The target is the mitochondrial import inner membrane translocase subunit TIM50 from Ochrophyta, possibly a single domain of it: MDECLIHSQFFGGKEYRQLESRPDLLTSTSSSPSSPSEEKRVDHFDLELPDGDVVRVNKRPGLDAFLKSVSSQFEVHVFTAAMSVYASPVLDVLDPSGSMFSQRYYREMCVYDESLNVYVKDLANLDLGHPMGRVVLVDNNPMSFLSQPSNGILVSNFYDDPEDATLGAVEGVLERIEGEEDVRGTLDNMFGLRDALRDVRENGPRR

The starting binder is a nanobody, numbered sequentially along its chain: QVQLVESGGGLVQPGRSLRLSCAASGYLALIAPMAWYRQAPGKQRELVASILSEIIIRYADSVKGRFTISRDNGKNTVYLQMNSLKPEDTAVYYCNVGNGEYWGQGTQVTVSS

Predicted complex (target, then binder):
Amino acid sequence: MDECLIHSQFFGGKEYRQLESRPDLLTSTSSSPSSPSEEKRVDHFDLELPDGDVVRVNKRPGLDAFLKSVSSQFEVHVFTAAMSVYASPVLDVLDPSGSMFSQRYYREMCVYDESLNVYVKDLANLDLGHPMGRVVLVDNNPMSFLSQPSNGILVSNFYDDPEDATLGAVEGVLERIEGEEDVRGTLDNMFGLRDALRDVRENGPRR
Amino acid sequence: QVQLVESGGGLVQPGRSLRLSCAASGYLALIAPMAWYRQAPGKQRELVASILSEIIIRYADSVKGRFTISRDNGKNTVYLQMNSLKPEDTAVYYCNVGNGEYWGQGTQVTVSS
């Protein structure tokens, strides 16, 4: 979720009210009617959490169309290392009808790897109702795939780039593999995560 | 379908620097692993550097400390900065996407006095 589909900035309630009274300080600016220049900013929304904190959520370009497209073709689940108190309200804004996400899995469904100090998204812990050769995980963190390296589509980190075209590339990969009885061979050939993560366990992430 | 175009090769003196670029097209180039390989005449193609993500980067022992691979986040371009060039770095340099699946036509690097 975070840095994959969205990027969140957190504000205290007092800090946000000050910025709200000065919209120019939120970096949310409209073009002057007399200015021909085009300023691009990613689509975003603000959300108040139960504890009074305000979160600004940047959406990866094309996110709404992506979610609509993939949910019409696939059974879509959310698997996030985030806590439900934060992630659940964000996902409610992304899927307001509740019709796109079949299940939502949060941090408690992740496996913590103490030796690497990372949360692993172990797909075997989920009740997906499909054989593993028919399951794909889309994630920006290579360590999320440690338990099933051959089930992964790896994407770059997203923050605020309005020219980011990654979600279209994910759809291209999904289109290429959707007809395969077992996707793991093709995904491993494309990304090489099995060998790369074995090397990281042995030699570290950079050598 | 992926198309790869290498650029930045040339003839340089030992000790100088070059920067190679690989412009890629197609959806896979935005998310697949990217690498630089090189092939000298009469030798096998060898890995020079690879980048899977901003986190997982590998170099051949012969280029460590002299060469740097980089990739723009969410973009379809990979770079190879080559410093302190040596005559033994003379080769055709190839851009690769998808763990050997797609290759460019290559760019010649020649290091000689």
């Amino acid at each position: 979720m975070d840095e994959c589909l969205i990027h969140s900035q957190f504000f205290g309630g007092k800090e946000y009210r000050q910025l709200e009274s000065r919209p120019d300080l939120l970096t949310s600016t409209s073009s002057s009617p007399s200015s021909p220049s085009e300023e691009k900013r990613v689509d975003h929304f603000d959300l108040e959490l139960p504890d009074g904190d305000v979160v600004r959520v940047n959406k990866r370009p094309g996110l709404d169309a992506f979610l609509k497209s993939v949910s019409s073709q696939f059974e879509v689940h959310v698997f996030t290392a985030a806590m439900s108190v934060y992630a659940s309200p964000v996902l409610d804004v992304l899927d307001p009808s509740g019709s796109m996400f079949s299940q939502r899995y949060y941090r408690e469904m992740c496996v913590y790897d103490e030796s690497l100090n990372v949360y692993v998204k172990d797909l075997a812990n989920l009740d997906l109702g499909h054989p593993m050769g028919r399951v794909v995980l889309v994630d920006n963190n290579p360590m999320s795939f440690l338990s099933q390296p051959s089930n992964g589509i790896l994407v770059s980190n997203f923050y605020d780039d309005p020219e980011d075209a990654t979600l279209g590339a994910v759809e291209g990969v999904l289109e290429r593999i959707e007809g395969e009885e077992d996707v793991r061979g093709t995904l491993d050939n494309m990304f090489g995560l099995r060998d790369a993560l074995r090397d990281v366990r042995e030699n570290g992430p950079r050598r | 379908q992926v198309q790869l175009v290498e650029s930045g090769g040339g003839l340089v003196q030992p000790g100088r620097s070059l920067r190679l670029s690989c412009a890629a097209s197609g959806y896979l180039a935005l998310i697949a692993p990217m690498a630089w390989y090189r092939q000298a005449p009469g030798k096998q193609r060898e890995l020079v550097a690879s980048i899977l993500s901003e986190i997982i980067i590998r170099y051949a022992d012969s280029v460590k400390g002299r060469f740097t691979i980089s990739r723009d986040n969410g973009k379809n371009t990979v770079y190879l900065q080559m410093n302190s060039l040596k005559p033994e770095d003379t080769a055709v340099y190839y851009c690769n996407v998808g763990n050997g699946e797609y290759w460019g036509q290559g760019t010649q690097v020649t290091v000689s006095s």

The site is largely hydrophobic and helical. The binder's CDR1 lies against target A169, M190 and F191, while CDR2 reaches target P142, strand residue L154 and the loop around P205. All structures and binding changes here are computational predictions, not observations.

## Variant 1

Problem: What does S53->T in CDR2 do to the starting binder?

Solution: Computed binding stays about level. Serine only grazes target P142 and L154. Threonine's extra methyl group rests on L154, apparently too small a gain to matter. The start remains the running best.

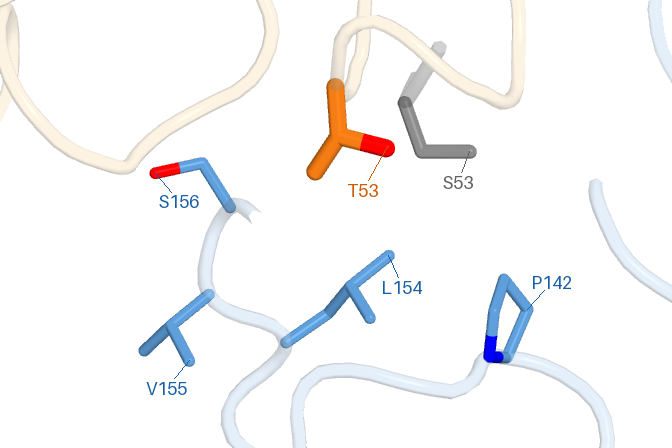
S53->T near target P142 and L154, with the old side chain gray, the new one orange and target residues blue. Throughout, dashed lines are the polar contacts of just the one model drawn; the text goes by what most predictions agree on, which may be fewer bonds.

## Variant 2

Problem: What if S53->T is combined with P33->L in CDR1?

Solution: Predicted affinity is higher, and this becomes the running best. L33 keeps proline's contact with target F191 and adds a backbone hydrogen bond with target M190, plausibly because leucine has the amide hydrogen that proline lacks. T53 lies along target L154, V155 and S156. Since T53 alone changed little, L33 probably drives the gain, perhaps with its help.

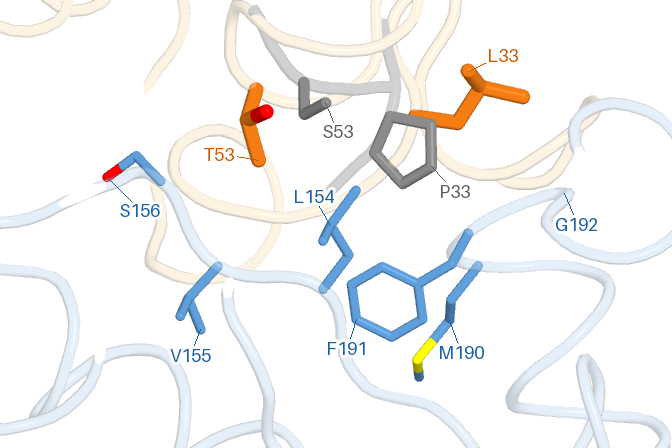
S53->T and P33->L beside target L154, M190 and F191.

## Variant 3

Problem: How do L30->Y and I31->Y in CDR1 fare?

Solution: The modelled interaction is essentially unchanged, so neither is kept. Y30 touches target A169, as leucine did. The binder shifts, and position 31 leaves target A169, V170 and F191 for L154, V155 and S156. Gains and losses may cancel.

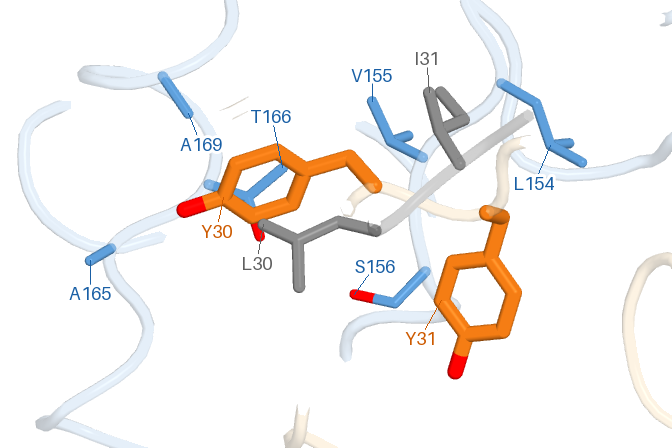
L30->Y and I31->Y near target L154, S156 and A169.

## Variant 4

Problem: What follows from I31->V?

Solution: Computed binding goes down. Valine still touches target A169 and F191 but loses V170, suggesting that it is too short to fill this hydrophobic patch. I31 stays.

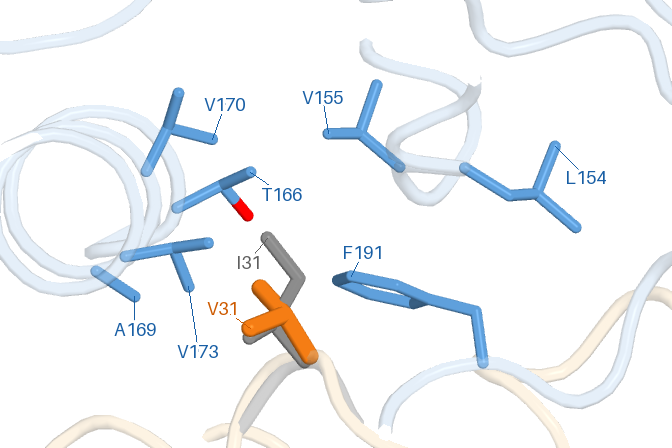
I31->V beside target A169, V170 and F191.

## Variant 5

Problem: What do L30->N and, in CDR2, I56->Y do together?

Solution: This variant is a far poorer predicted binder and is dropped. Polar N30 gives up target A169 and only brushes A165. Where I56 touched target P142, L154 and A196, tyrosine keeps just A196. Either loss of hydrophobic contact could be responsible.

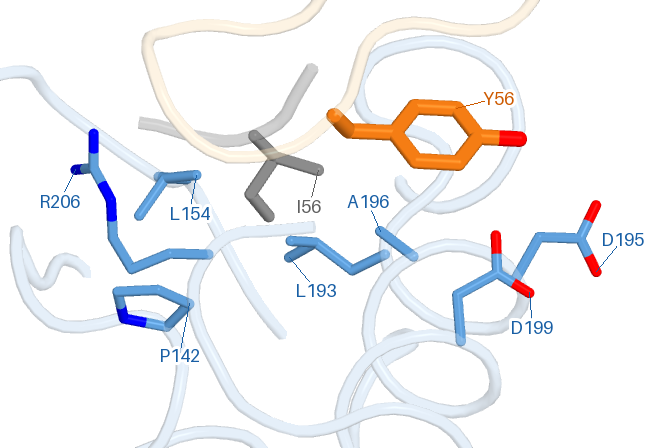
I56->Y near target P142, L154 and A196.

## Variant 6

Problem: How does CDR2 respond to I57->N with R58->L?

Solution: Predicted affinity is lower, so both are discarded. Neither residue at 57 holds a steady contact here. L58 loses arginine's salt bridge to target D199, and binder T53 slips off target V155 and S156. The mutations' separate effects are unknown.

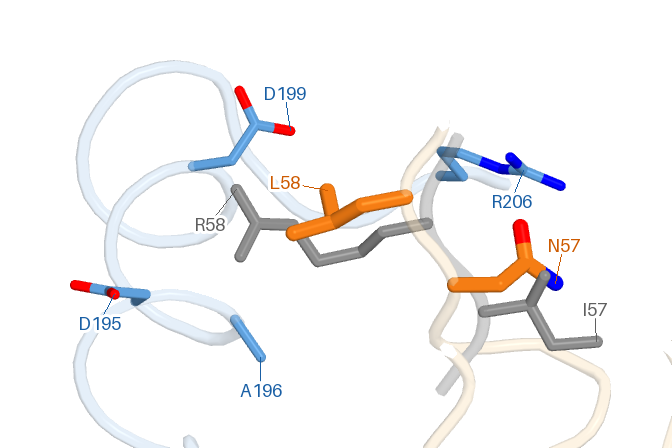
I57->N and R58->L near target D199 and R206.

## Variant 7

Problem: What is the effect of L28->D in CDR1?

Solution: The modelled interaction gets weaker, and L28 stays. Aspartate trades leucine's contact with target M190 for a salt bridge to target R176, while binder Y27 loses target V173. The charge pair seemingly fails to repay the lost hydrophobic contact.

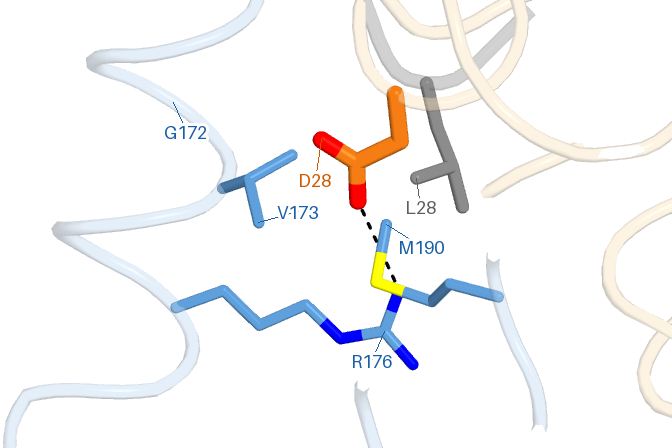
L28->D near target R176 and M190.

## Variant 8

Problem: What happens with L33->F?

Solution: Computed binding goes down sharply, so leucine is retained. Phenylalanine keeps both the backbone bond with target M190 and the contact with F191. Binder N99 loses a hydrogen bond to target N189, but the contacts hardly explain so large a fall.

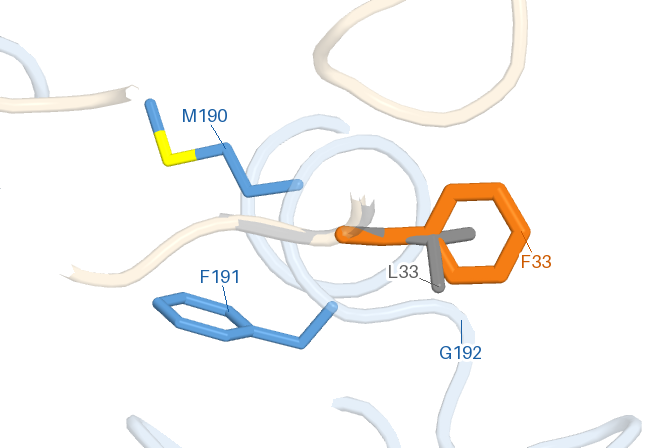
L33->F beside target M190, F191 and G192.

## Variant 9

Problem: How does R58->Y compare with the running best?

Solution: Predicted affinity is about the same, and R58 stays. Tyrosine loses the salt bridge to target D199 and only skims R206. That bridge therefore looks dispensable, and its loss alone is unlikely to explain variant 6.

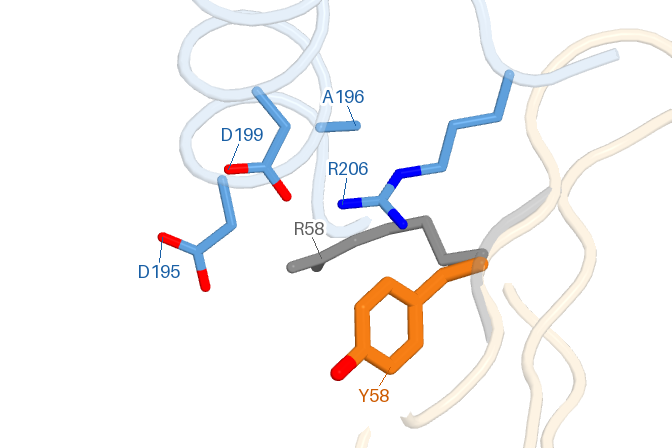
R58->Y near target D199 and R206.

## Variant 10

Problem: What comes of L33->N together with T53->S?

Solution: The modelled interaction gets much weaker, and neither is adopted. N33 preserves leucine's contacts with target M190 and F191, while S53 holds target L154 but loses V155 and S156. A polar amide may suit F191 poorly, though serine could share the blame.

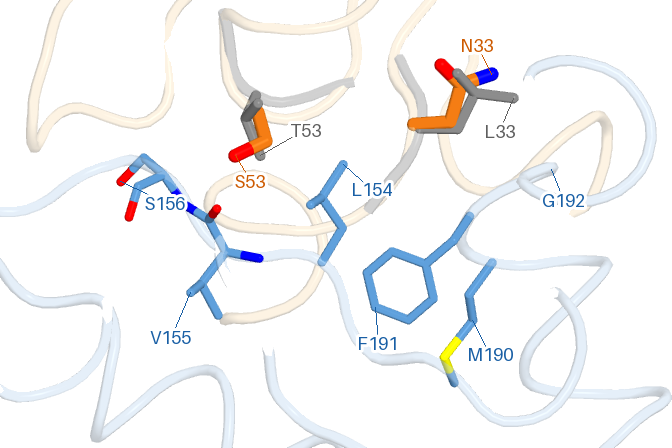
L33->N and T53->S near target L154, S156 and F191.

## Variant 11

Problem: What do I31->M and I56->Y do as a pair?

Solution: Predicted affinity is far lower, leaving the running best unchanged. The binder shifts and loses L33's backbone bond with target M190. M31 exchanges target A169 and V170 for M190, keeping F191. Y56 moves from target P142, L154 and A196 to M143, V200 and P205. Y56 also appeared in variant 5, making it suspect, but it is never tested alone.

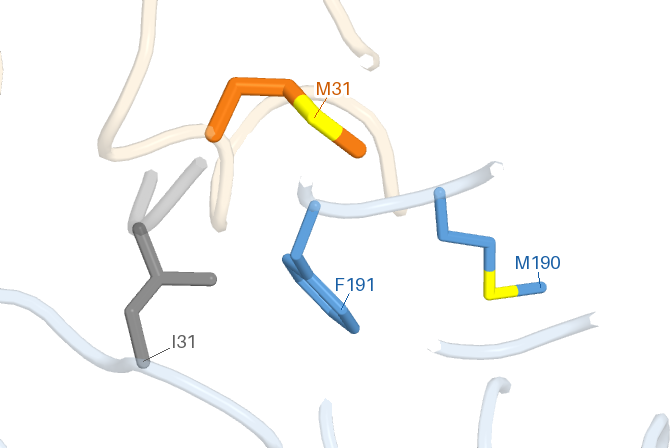
I31->M beside target M190 and F191.

## Variant 12

Problem: What if I31->Y is paired with G98->P in CDR3?

Solution: Computed binding goes up, and both enter the running best. In a shifted pose, Y31 leaves isoleucine's hydrophobic patch, lies along target L154, V155 and S156, and forms a backbone hydrogen bond with L154. Glycine scarcely touched target N189 and M190, whereas P98 rests on F191 and G192. Binder L30 and A32 also meet target F191, and L33 bonds to its backbone. Y31 brought no gain alongside Y30, so proline may help, but neither mutation is isolated.

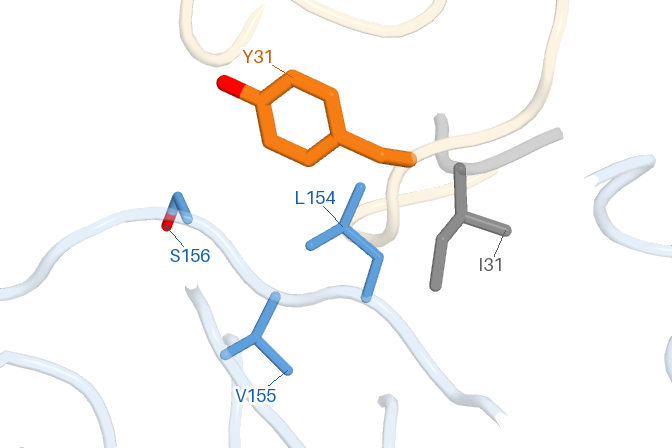
I31->Y beside target L154, V155 and S156.

## Variant 13

Problem: What does Y31->Q do next?

Solution: The result is a better predicted binder and the new running best. Glutamine keeps the backbone bond with target L154 and the contacts from L154 to S156, so the ring seems unnecessary. Binder Y27 gains target F191 and T53 gains target P142, although other contacts are lost. A slimmer side chain may let the loops settle, but the contacts give no clear cause.

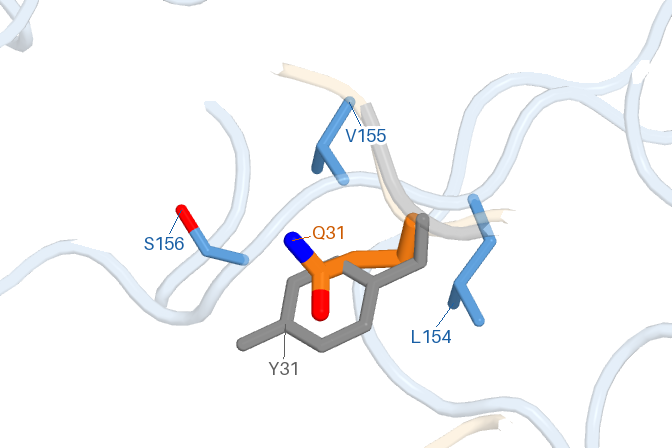
Y31->Q beside target L154, V155 and S156.

## Variant 14

Problem: How do Y27->V in CDR1 and G100->S in CDR3 fare?

Solution: Computed binding goes down, and both are set aside. Y27 lay on target M190 and F191 and hydrogen-bonded to the M190 backbone, whereas valine makes no lasting contact. S100 loses glycine's faint touch on target N189. Losing tyrosine is the likelier cause, though this is not tested separately.

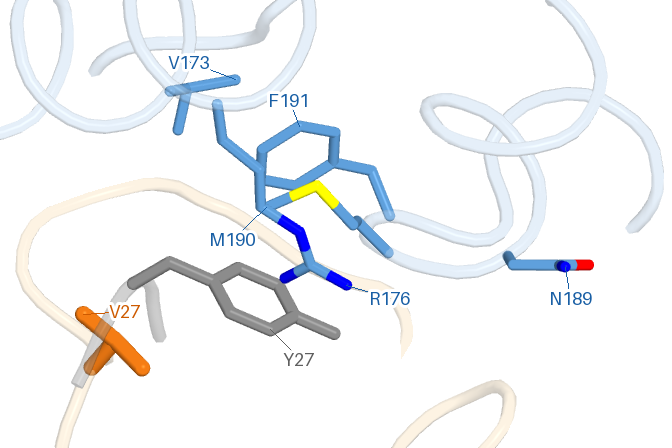
Y27->V near target M190 and F191.

## Variant 15

Problem: What results from L52->R in CDR2 with N99->R in CDR3?

Solution: Predicted affinity is much lower, so neither is kept. R99 retains asparagine's contacts with target D188 and N189 and adds salt bridges to D188 and D195. R52, however, keeps only target A196, losing L154 and L193, and binder Q31's backbone bond with target L154 disappears. Placing a charge in this hydrophobic patch may cost more than the bridges return.

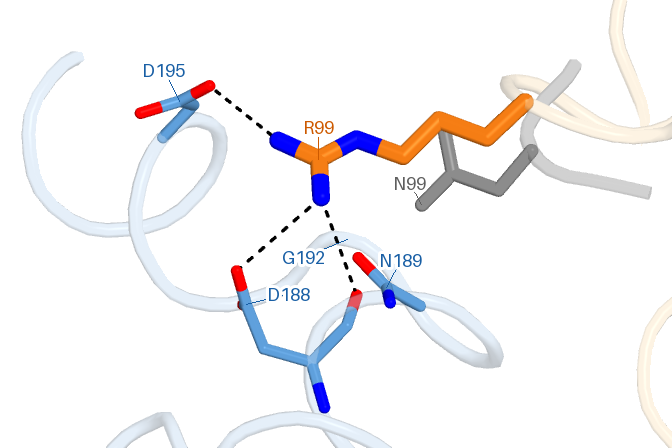
N99->R near target D188, N189 and D195.

## What the target wants

The best design overall is variant 13, a far better predicted binder than the start, with a confidently modelled interface. It carries I31->Q, P33->L, S53->T and G98->P: QVQLVESGGGLVQPGRSLRLSCAASGYLALQALMAWYRQAPGKQRELVASILTEIIIRYADSVKGRFTISRDNGKNTVYLQMNSLKPEDTAVYYCNVPNGEYWGQGTQVTVSS

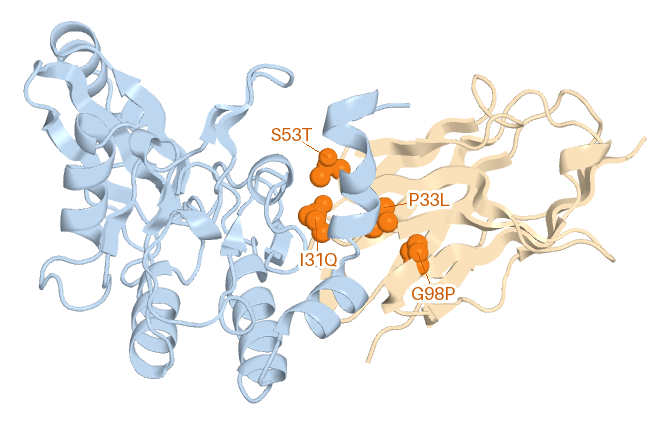
The final complex, with the target pale blue, the binder pale orange and side chains that differ from the start as orange spheres.

The predictions favor hydrophobic cover around target M190 and F191, supplied by binder Y27, L30 and A32, together with backbone pairing from Q31 to target L154 and from L33 to target F191. In the final pose, glutamine is preferred to tyrosine at 31. Leucine does best of the residues tried at 33, and P98 is favored in combination.

In CDR2, the predictions favor aliphatic L52 and I56 against the patch formed by target P142, L154, L193 and A196. The binder's I57 backbone pairs with target P205 and R207, while position 58 appears more tolerant.

The models argue against an aromatic ring at 33 and, less certainly because the mutations came in pairs, against tyrosine at 56, valine at 27, asparagine at 30 or 33, and arginine at 52. Above all, they disfavor trading hydrophobic contact for salt bridges.